Q: How does a minibinder grip a site where greasy helical side chains lie among charged ones? The target is a bacterial CBS domain-containing protein.

Target sequence: MRVDFERLDRMPSVKVAMTPFPFCVDADAPLSDARAMMVEHGIHHLPVTEGDRLVGVISGREVALGTAISSVRDPAREPRIRDACVLHAYVVEDTAPLDEVVLHMAEERLGSALVVRRGKLVGVFTVTDACRHLGQWLRGRFGGPLDDEVA

Starting binder: SEEEEEKFMEYLNKAVKEDPDILKKFYKEYLGDEDEEYDKDMEIFLKKQAAQFVKENPEVRKEYIKVLKEKGPVEALKRLLELLKEELKKNQ

The two are predicted to dock like this:
């Protein structure tokens, strides 16, 4: 019992491998703000927060469709991000074991995990992050033909 | 009300269970582009939009409830999606 728990405690948590403080948008912001941020940064999905708390995710297609649909309901009101966002995201605590997060993403074909600390959004861990860490680890272990010129 | 919104969601969920492709066909025929996949997120989004449309539009709600009582949840959702399609065309 105690030996197995101590081995699990040495596995790095997802927070050491994640991208901290991702681009996000406030749930009460206009829906158009999400589109602007996606265009400015070349991204297709944004975490949605209420204060620091994660309340959903919104994509470009939901912005476009939500904008169109909201105009037929009340053209005088600007639609808000909360009207179009959905909570369908892989959400993990920042203490989650990194191997479990990576394997779950692979099994479920997920592009990212949203990382929270007691419901507050603290980061994102992406397949790109995983690939970068794997590549860096392999290069350090085996010293590929492209030298380790800069740290 | 929150109770009324939950009741609409129950009927929408029942319709999707009875005809699992009903929202996917609507999305592909009218809303989506050829390269975008229909997935679970889009299903959740469309159900949310449909429920809000019924909740916020008294004339739509009256028609939805009428068809729901006469023909059941699948036909009611089909009618609701037709009404939504018509309103979207007006804003084009």
């Amino acid at each position: 019992m105690r030996v197995d728990f101590e081995r699990l405690d040495r596995m790095p948590s997802v927070k050491v491998a994640m991208t901290p403080f991702p681009f996000c948008v406030d749930a009460d912001a206009p829906l158009s703000d999400a589109r602007a941020m996606m265009v400015e940064h070349g991204i297709h999905h944004l975490p949605v927060t209420e204060g620091d708390r994660l309340v959903g995710v919104i994509s470009g297609r939901e912005v476009a469709l939500g904008t169109a649909i909201s105009s037929v309901r009340d053209p005088a009101r600007e639609p808000r991000i909360r009207d179009a966002c959905v909570l369908h995201a892989y959400v993990v605590e920042d203490t989650a074991p990194l191997d479990e997060v990576v394997l779950h993403m692979a099994e479920e074909r997920l592009g990212s995990a949203l990382v929270v600390r007691r419901g507050k959004l603290v980061g994102v861990f992406t397949v790109t992050d995983a690939c970068r860490h794997l590549g860096q680890w392999l290069r350090g272990r085996f010293g590929g033909p492209l030298d380790d010129e800069v740290a | 009300s929150e109770e009324e919104e939950e009741k609409f969601m129950e009927y929408l969920n029942k319709a999707v269970k009875e005809d699992p492709d009903i929202l996917k066909k609507f999305y592909k025929e009218y809303l989506g582009d050829e390269d975008e996949e229909y997935d679970k997120d889009m299903e959740i989004f469309l159900k949310k939009q449909a429920a809000q449309f019924v909740k916020e539009n008294p004339e739509v709600r009256k028609e939805y409830i009428k068809v729901l009582k006469e023909k059941g949840p699948v036909e009611a959702l089909k009618r609701l999606l037709e009404l939504l399609k018509e309103e979207l065309k007006k804003n084009q």

A: It has to cover nonpolar residues, such as the target's Leu65, Ile69, Val72 and Val86, while accommodating neighbors like Arg61 and Glu62. All structures and outcomes here are computed, not measured. Each candidate is compared with the template, the best binder so far.

Q: What does the binder swap M42A do?

A: It scores far below the template, with no reliable pose. Met42 lies against the target's Arg61 and Leu65, which alanine is probably too short to reach.

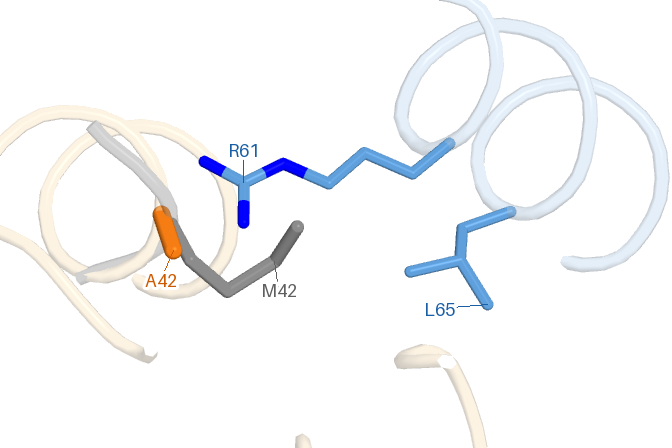
M42A overlaid on the earlier pose near Arg61 and Leu65, with the old side chain gray, the new one orange and target residues blue. Here and below, any dashes link polar atoms that lie close in one sampled model; some don't hold up in repeat predictions, and the text doesn't count them.

Q: And D41V, F45L and E87H together?

A: This candidate falls far below the template and cannot be placed confidently. The swaps alter Asp41, which hydrogen-bonds to target His88, Phe45, which covers target Leu65 and Ala84, and Glu87, beside target Val72. Their effects cannot be separated.

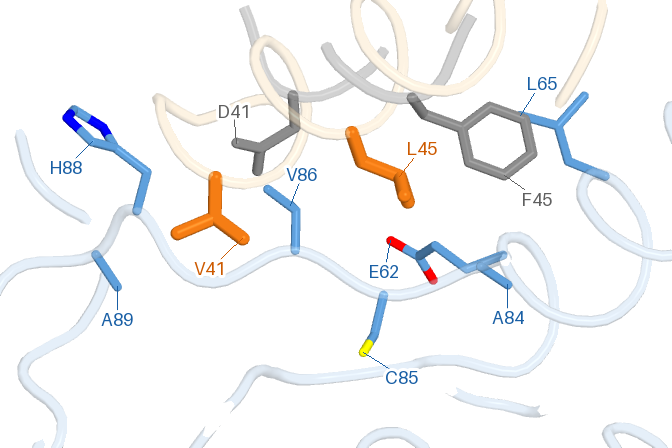
F45L and D41V with target Glu62, Leu65, Ala84, Val86 and His88.

Q: What about E87A alone?

A: It scores above the template and replaces it. Alanine keeps the contact with target Val72, which the binder's Leu88 and Asn91 now also reach. Removing a charge beside a nonpolar side chain plausibly lets this helix settle closer.

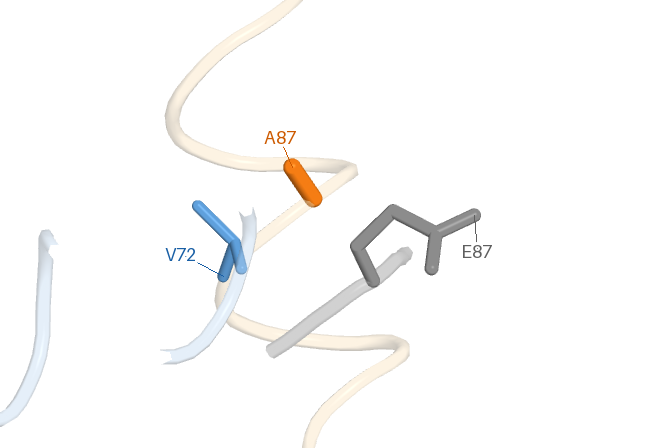
E87A beside target Val72.

Q: How does D39T fare?

A: Below the template. Asp39, in a binder loop, forms a salt bridge with target Arg61, while neutral threonine finds no lasting partner. The pose shifts, gaining some contacts but losing a backbone hydrogen bond to Arg61 and some coverage of Leu65 and Val86.

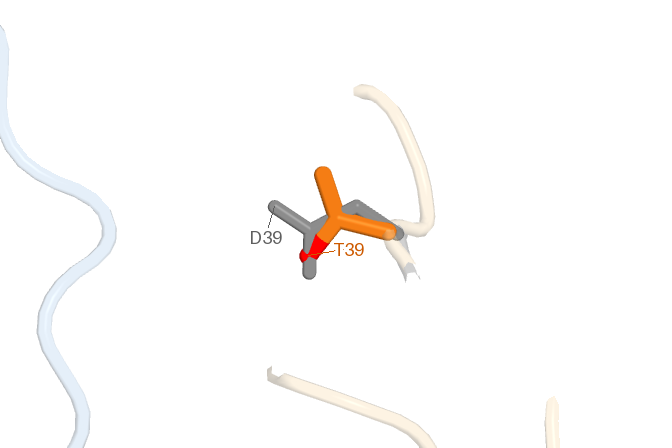
D39T with the old binder overlaid on the new pose, and no target residue near enough to draw.

Q: What happens with D41H?

A: The candidate scores above the template and takes over. Asp41 only grazes the target in the outgoing template, whereas histidine meets its Val57 and Val86 and hydrogen-bonds to Glu62. The binder's Glu37 and Asp39 lose their bonds to Arg61, so that salt bridge seems dispensable here.

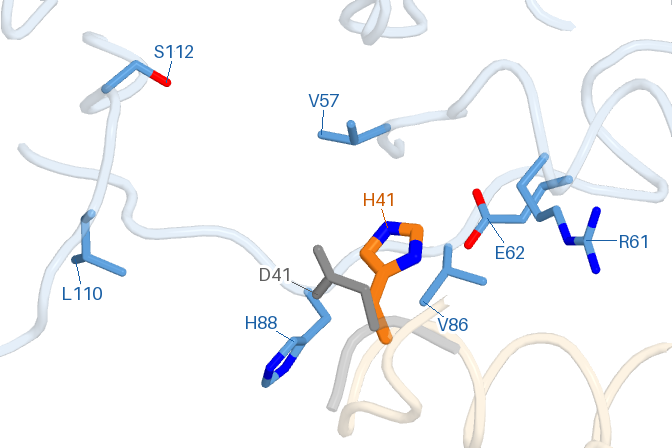
D41H among target Val57, Arg61, Glu62, Val86 and His88.

Q: And L88I?

A: That scores below the template. Leucine spans the target's Ile69 and Val72, but isoleucine, branching nearer the backbone, reaches only Val72 in this pose.

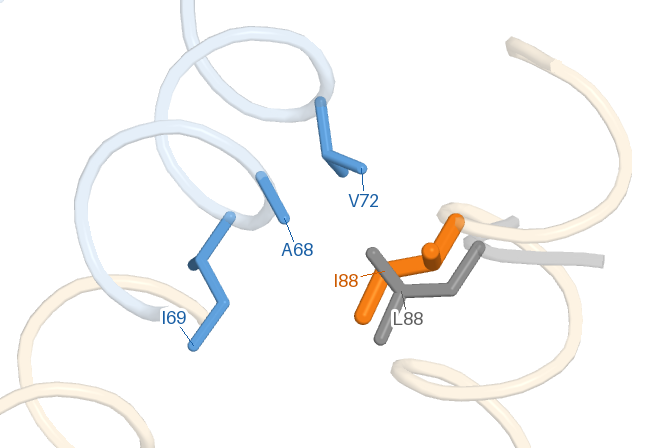
L88I with target Ala68, Ile69 and Val72.

Q: What comes of Y30L with F45M?

A: The pair lands far below the template, without a dependable pose. Tyr30 has no consistent target contact, while Phe45 covers the target's Glu62, Leu65 and Ala84. Losing that ring could matter, but neither swap is isolated.

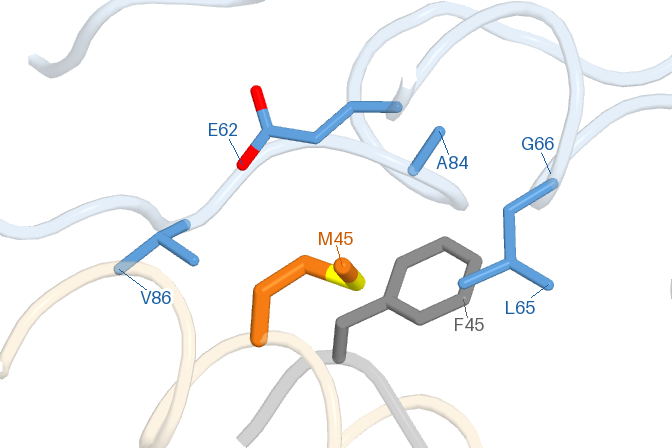
F45M near target Glu62, Leu65, Ala84 and Val86.

Q: What does H41S do?

A: It scores level with the template, which stays. Serine only brushes the target, but the binder's Glu37 and Asp39 regain their bonds to Arg61. Histidine's earlier gain may therefore owe something to removing a negative charge near target Glu62.

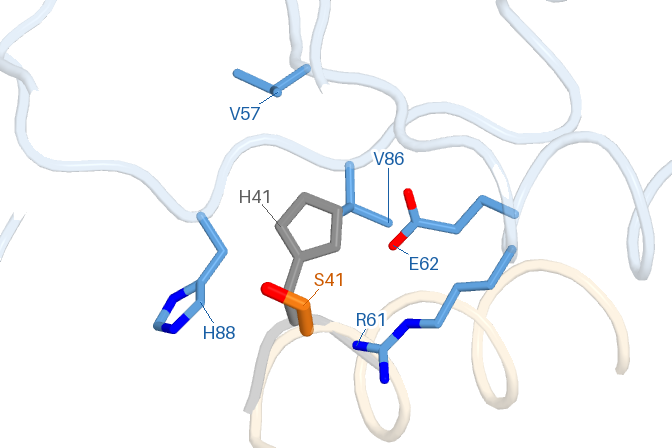
H41S with target Val57, Arg61, Glu62, Val86 and His88.

Q: How about Y30L, Y38P and M42E?

A: Together they score above the template, and all are carried forward. Glu42 gives up methionine's contact with target Leu65, hydrogen-bonding to Ser59 and forming a salt bridge with Arg61. The pose shifts, and the binder's Tyr27 now covers Leu65. Leu30 and Pro38 touch the target only lightly, where the tyrosines had no stable contact. Glutamate suits its polar partners, though the credit belongs to the set.

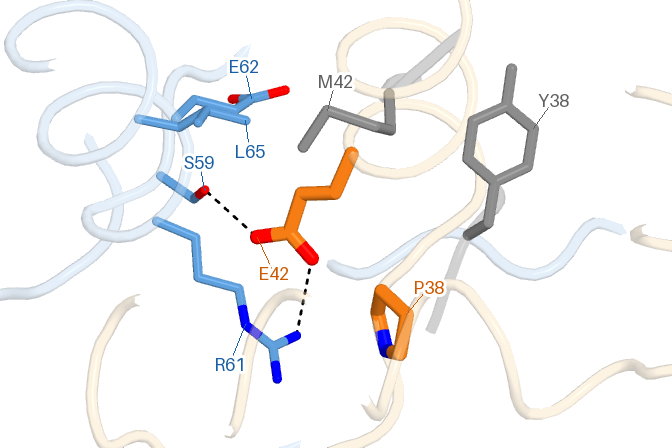
M42E and Y38P with target Ser59, Arg61, Glu62 and Leu65.

Q: And E36I, E42A and E43K?

A: They drop far below the template, leaving the pose uncertain. In the template, Glu36's backbone bonds to target Arg61, Glu42 pairs with that arginine, and Glu43 with Arg109. Removing three acids and adding a lysine probably suits these positive partners poorly.

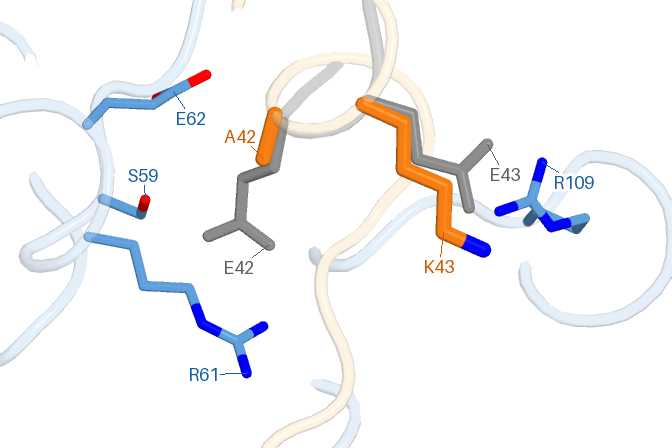
E42A and E43K overlaid on the earlier pose, with target Ser59, Arg61, Glu62 and Arg109.

Q: What about E42Y with F45H?

A: This scores far below the template, and no trustworthy pose emerges. Tyrosine cannot replace Glu42's salt bridge, and histidine puts a polar ring where Phe45 covers target Leu65 and Ala84. Either could be responsible.

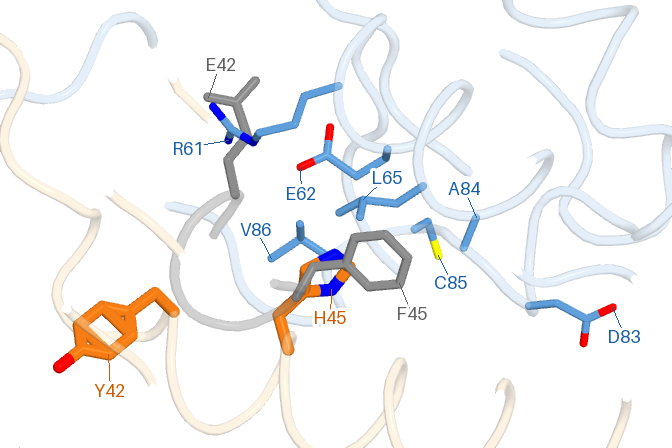
F45H and E42Y near target Arg61, Glu62, Leu65 and Ala84.

Q: How do F45M and L88I fare together?

A: They score above the template and both stay. Met45 leaves the target's Leu65 and Gly66 for Cys85 and Val86, keeping Glu62 and Ala84. Ile88, like the leucine before it, reaches target Ala68, Ile69 and Val72, and the binder's Gln49 gains a hydrogen bond to the Asp83 backbone. Both swaps appeared in losing candidates earlier, so the shifted pose or their pairing may change what fits.

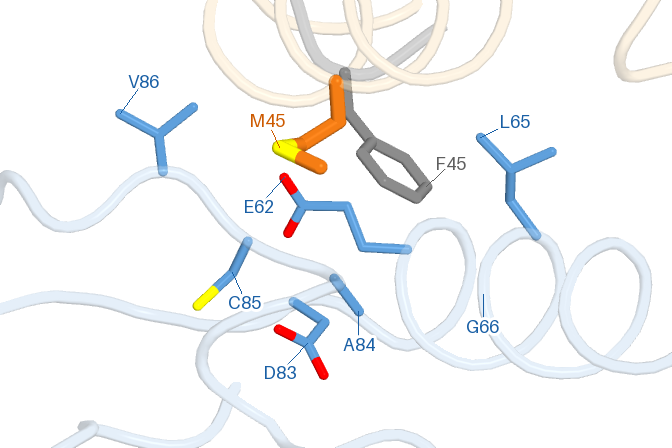
F45M with target Glu62, Leu65, Ala84, Cys85 and Val86.

Q: And L46A?

A: The result is about even, so the template stands. Alanine largely gives up leucine's contact with target Leu65, but the binder's Phe26 picks it up, perhaps compensating.

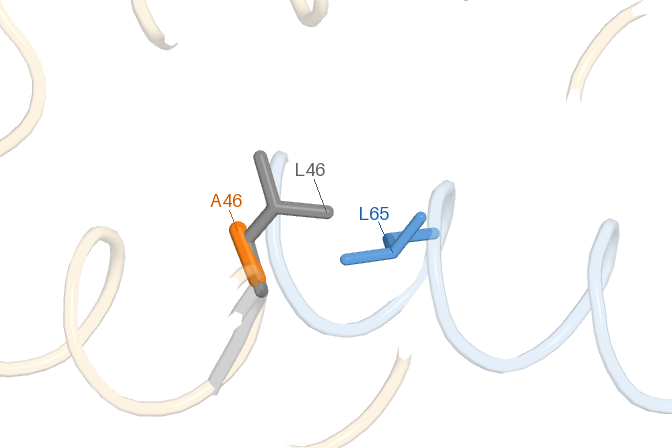
L46A beside target Leu65.

Q: What does L30H do?

A: It scores far below the template. Both side chains merely skim target Ala68, so the contacts do not explain the drop. A polar ring might disturb the binder's own packing.

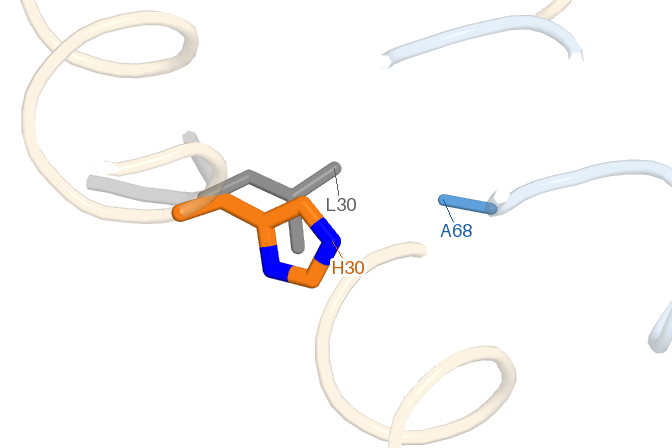
L30H beside target Ala68.

Q: What of M45Y, E56N and A87N?

A: The trio comes in below the template. Tyr45 trades the target's Cys85 and Val86 for Leu65 and Gly66. Asn56 loses glutamate's salt bridge to target Arg73, and Asn87 loses alanine's contact with Val72. Gln49's bond to the target backbone also goes, so several losses may add up.

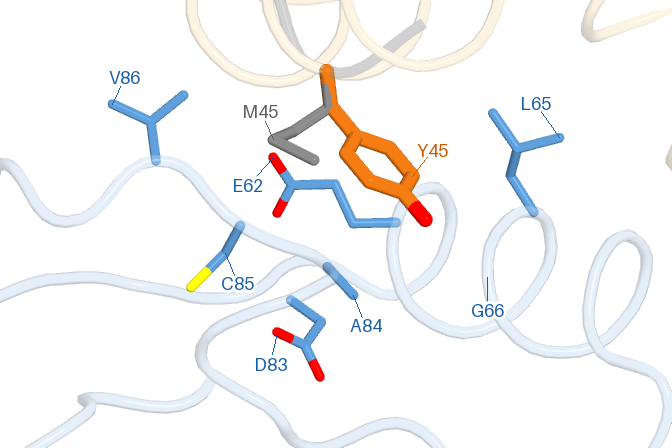
M45Y with target Glu62, Leu65, Gly66, Cys85 and Val86.

Q: And H41T with L84T?

A: Their score is far below the template's. His41 rests against the target's Val86 and His88, and Leu84 against its Ile69. Thr41 makes only glancing contact and Thr84 none that persists, so both patches lose cover, though their shares are unknown.

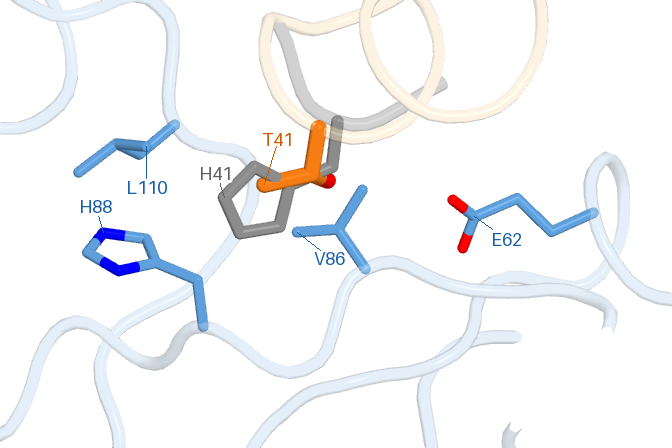
H41T with target Glu62, Val86, His88 and Leu110.

Q: What about H41T with M45Y?

A: That also scores far below the template. Thr41 hydrogen-bonds to target Glu62, but neither new residue covers Val86, and bonds from the binder's Pro38 and Gln49 to Arg109 and Asp83 disappear. Threonine at 41 is common to both large drops, which casts suspicion on it without isolating it.

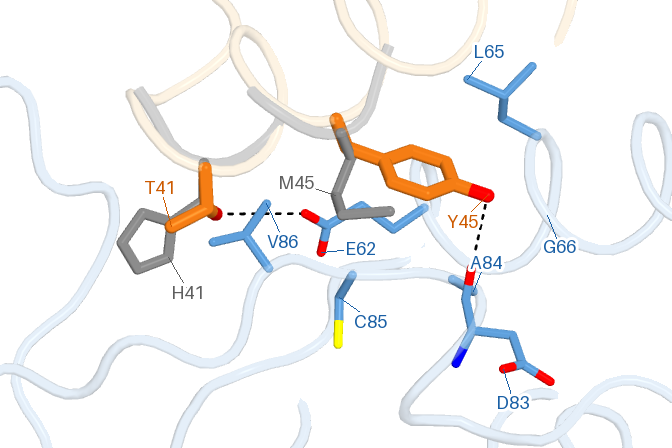
M45Y and H41T with target Glu62, Leu65, Ala84, Cys85 and Val86.

Q: Which design is best overall?

A: The template carrying Y30L, Y38P, D41H, M42E, F45M, E87A and L88I. It scores far above the start, with a confidently predicted interface.

Final binder: SEEEEEKFMEYLNKAVKEDPDILKKFYKELLGDEDEEPDKHEEIMLKKQAAQFVKENPEVRKEYIKVLKEKGPVEALKRLLELLKEAIKKNQ

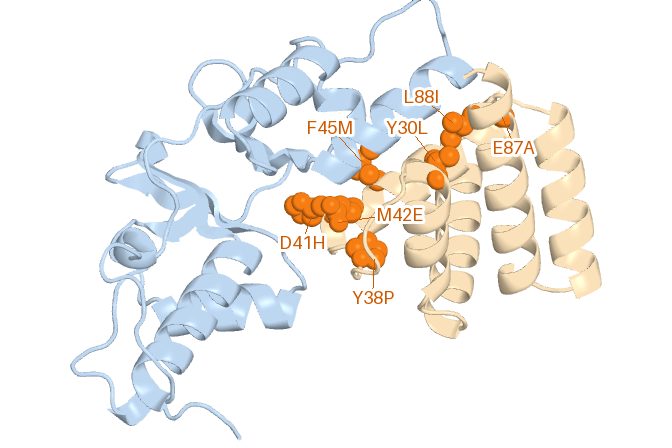
The final complex, with the target pale blue, the binder pale orange and side chains that differ from the start as orange spheres.

Q: So what does this target want from a binder?

A: The predictions favor nonpolar cover flanked by matched charges. Binder Leu84, Ile88 and a small residue at 87 cover the target's Ala68, Ile69 and Val72. Met45 fits against Ala84 through Val86, though phenylalanine serves in the earlier pose. Tyr27 and Leu46 cover Leu65, with Leu46 replaceable by alanine. At 41, histidine is favored over aspartate, and serine matches it in the one setting tried.

Around that core, the best model has binder Glu42 pairing with target Arg61 and Ser59, Glu43 with Arg109, Glu56 with Arg73, and Lys40 with Glu108. The predictions argue against alanine at 42, histidine at 30, and combinations that strip away those acids or put threonine at 41 and 84. Close substitutes at 45 and 88 appear to depend on the rest of the design.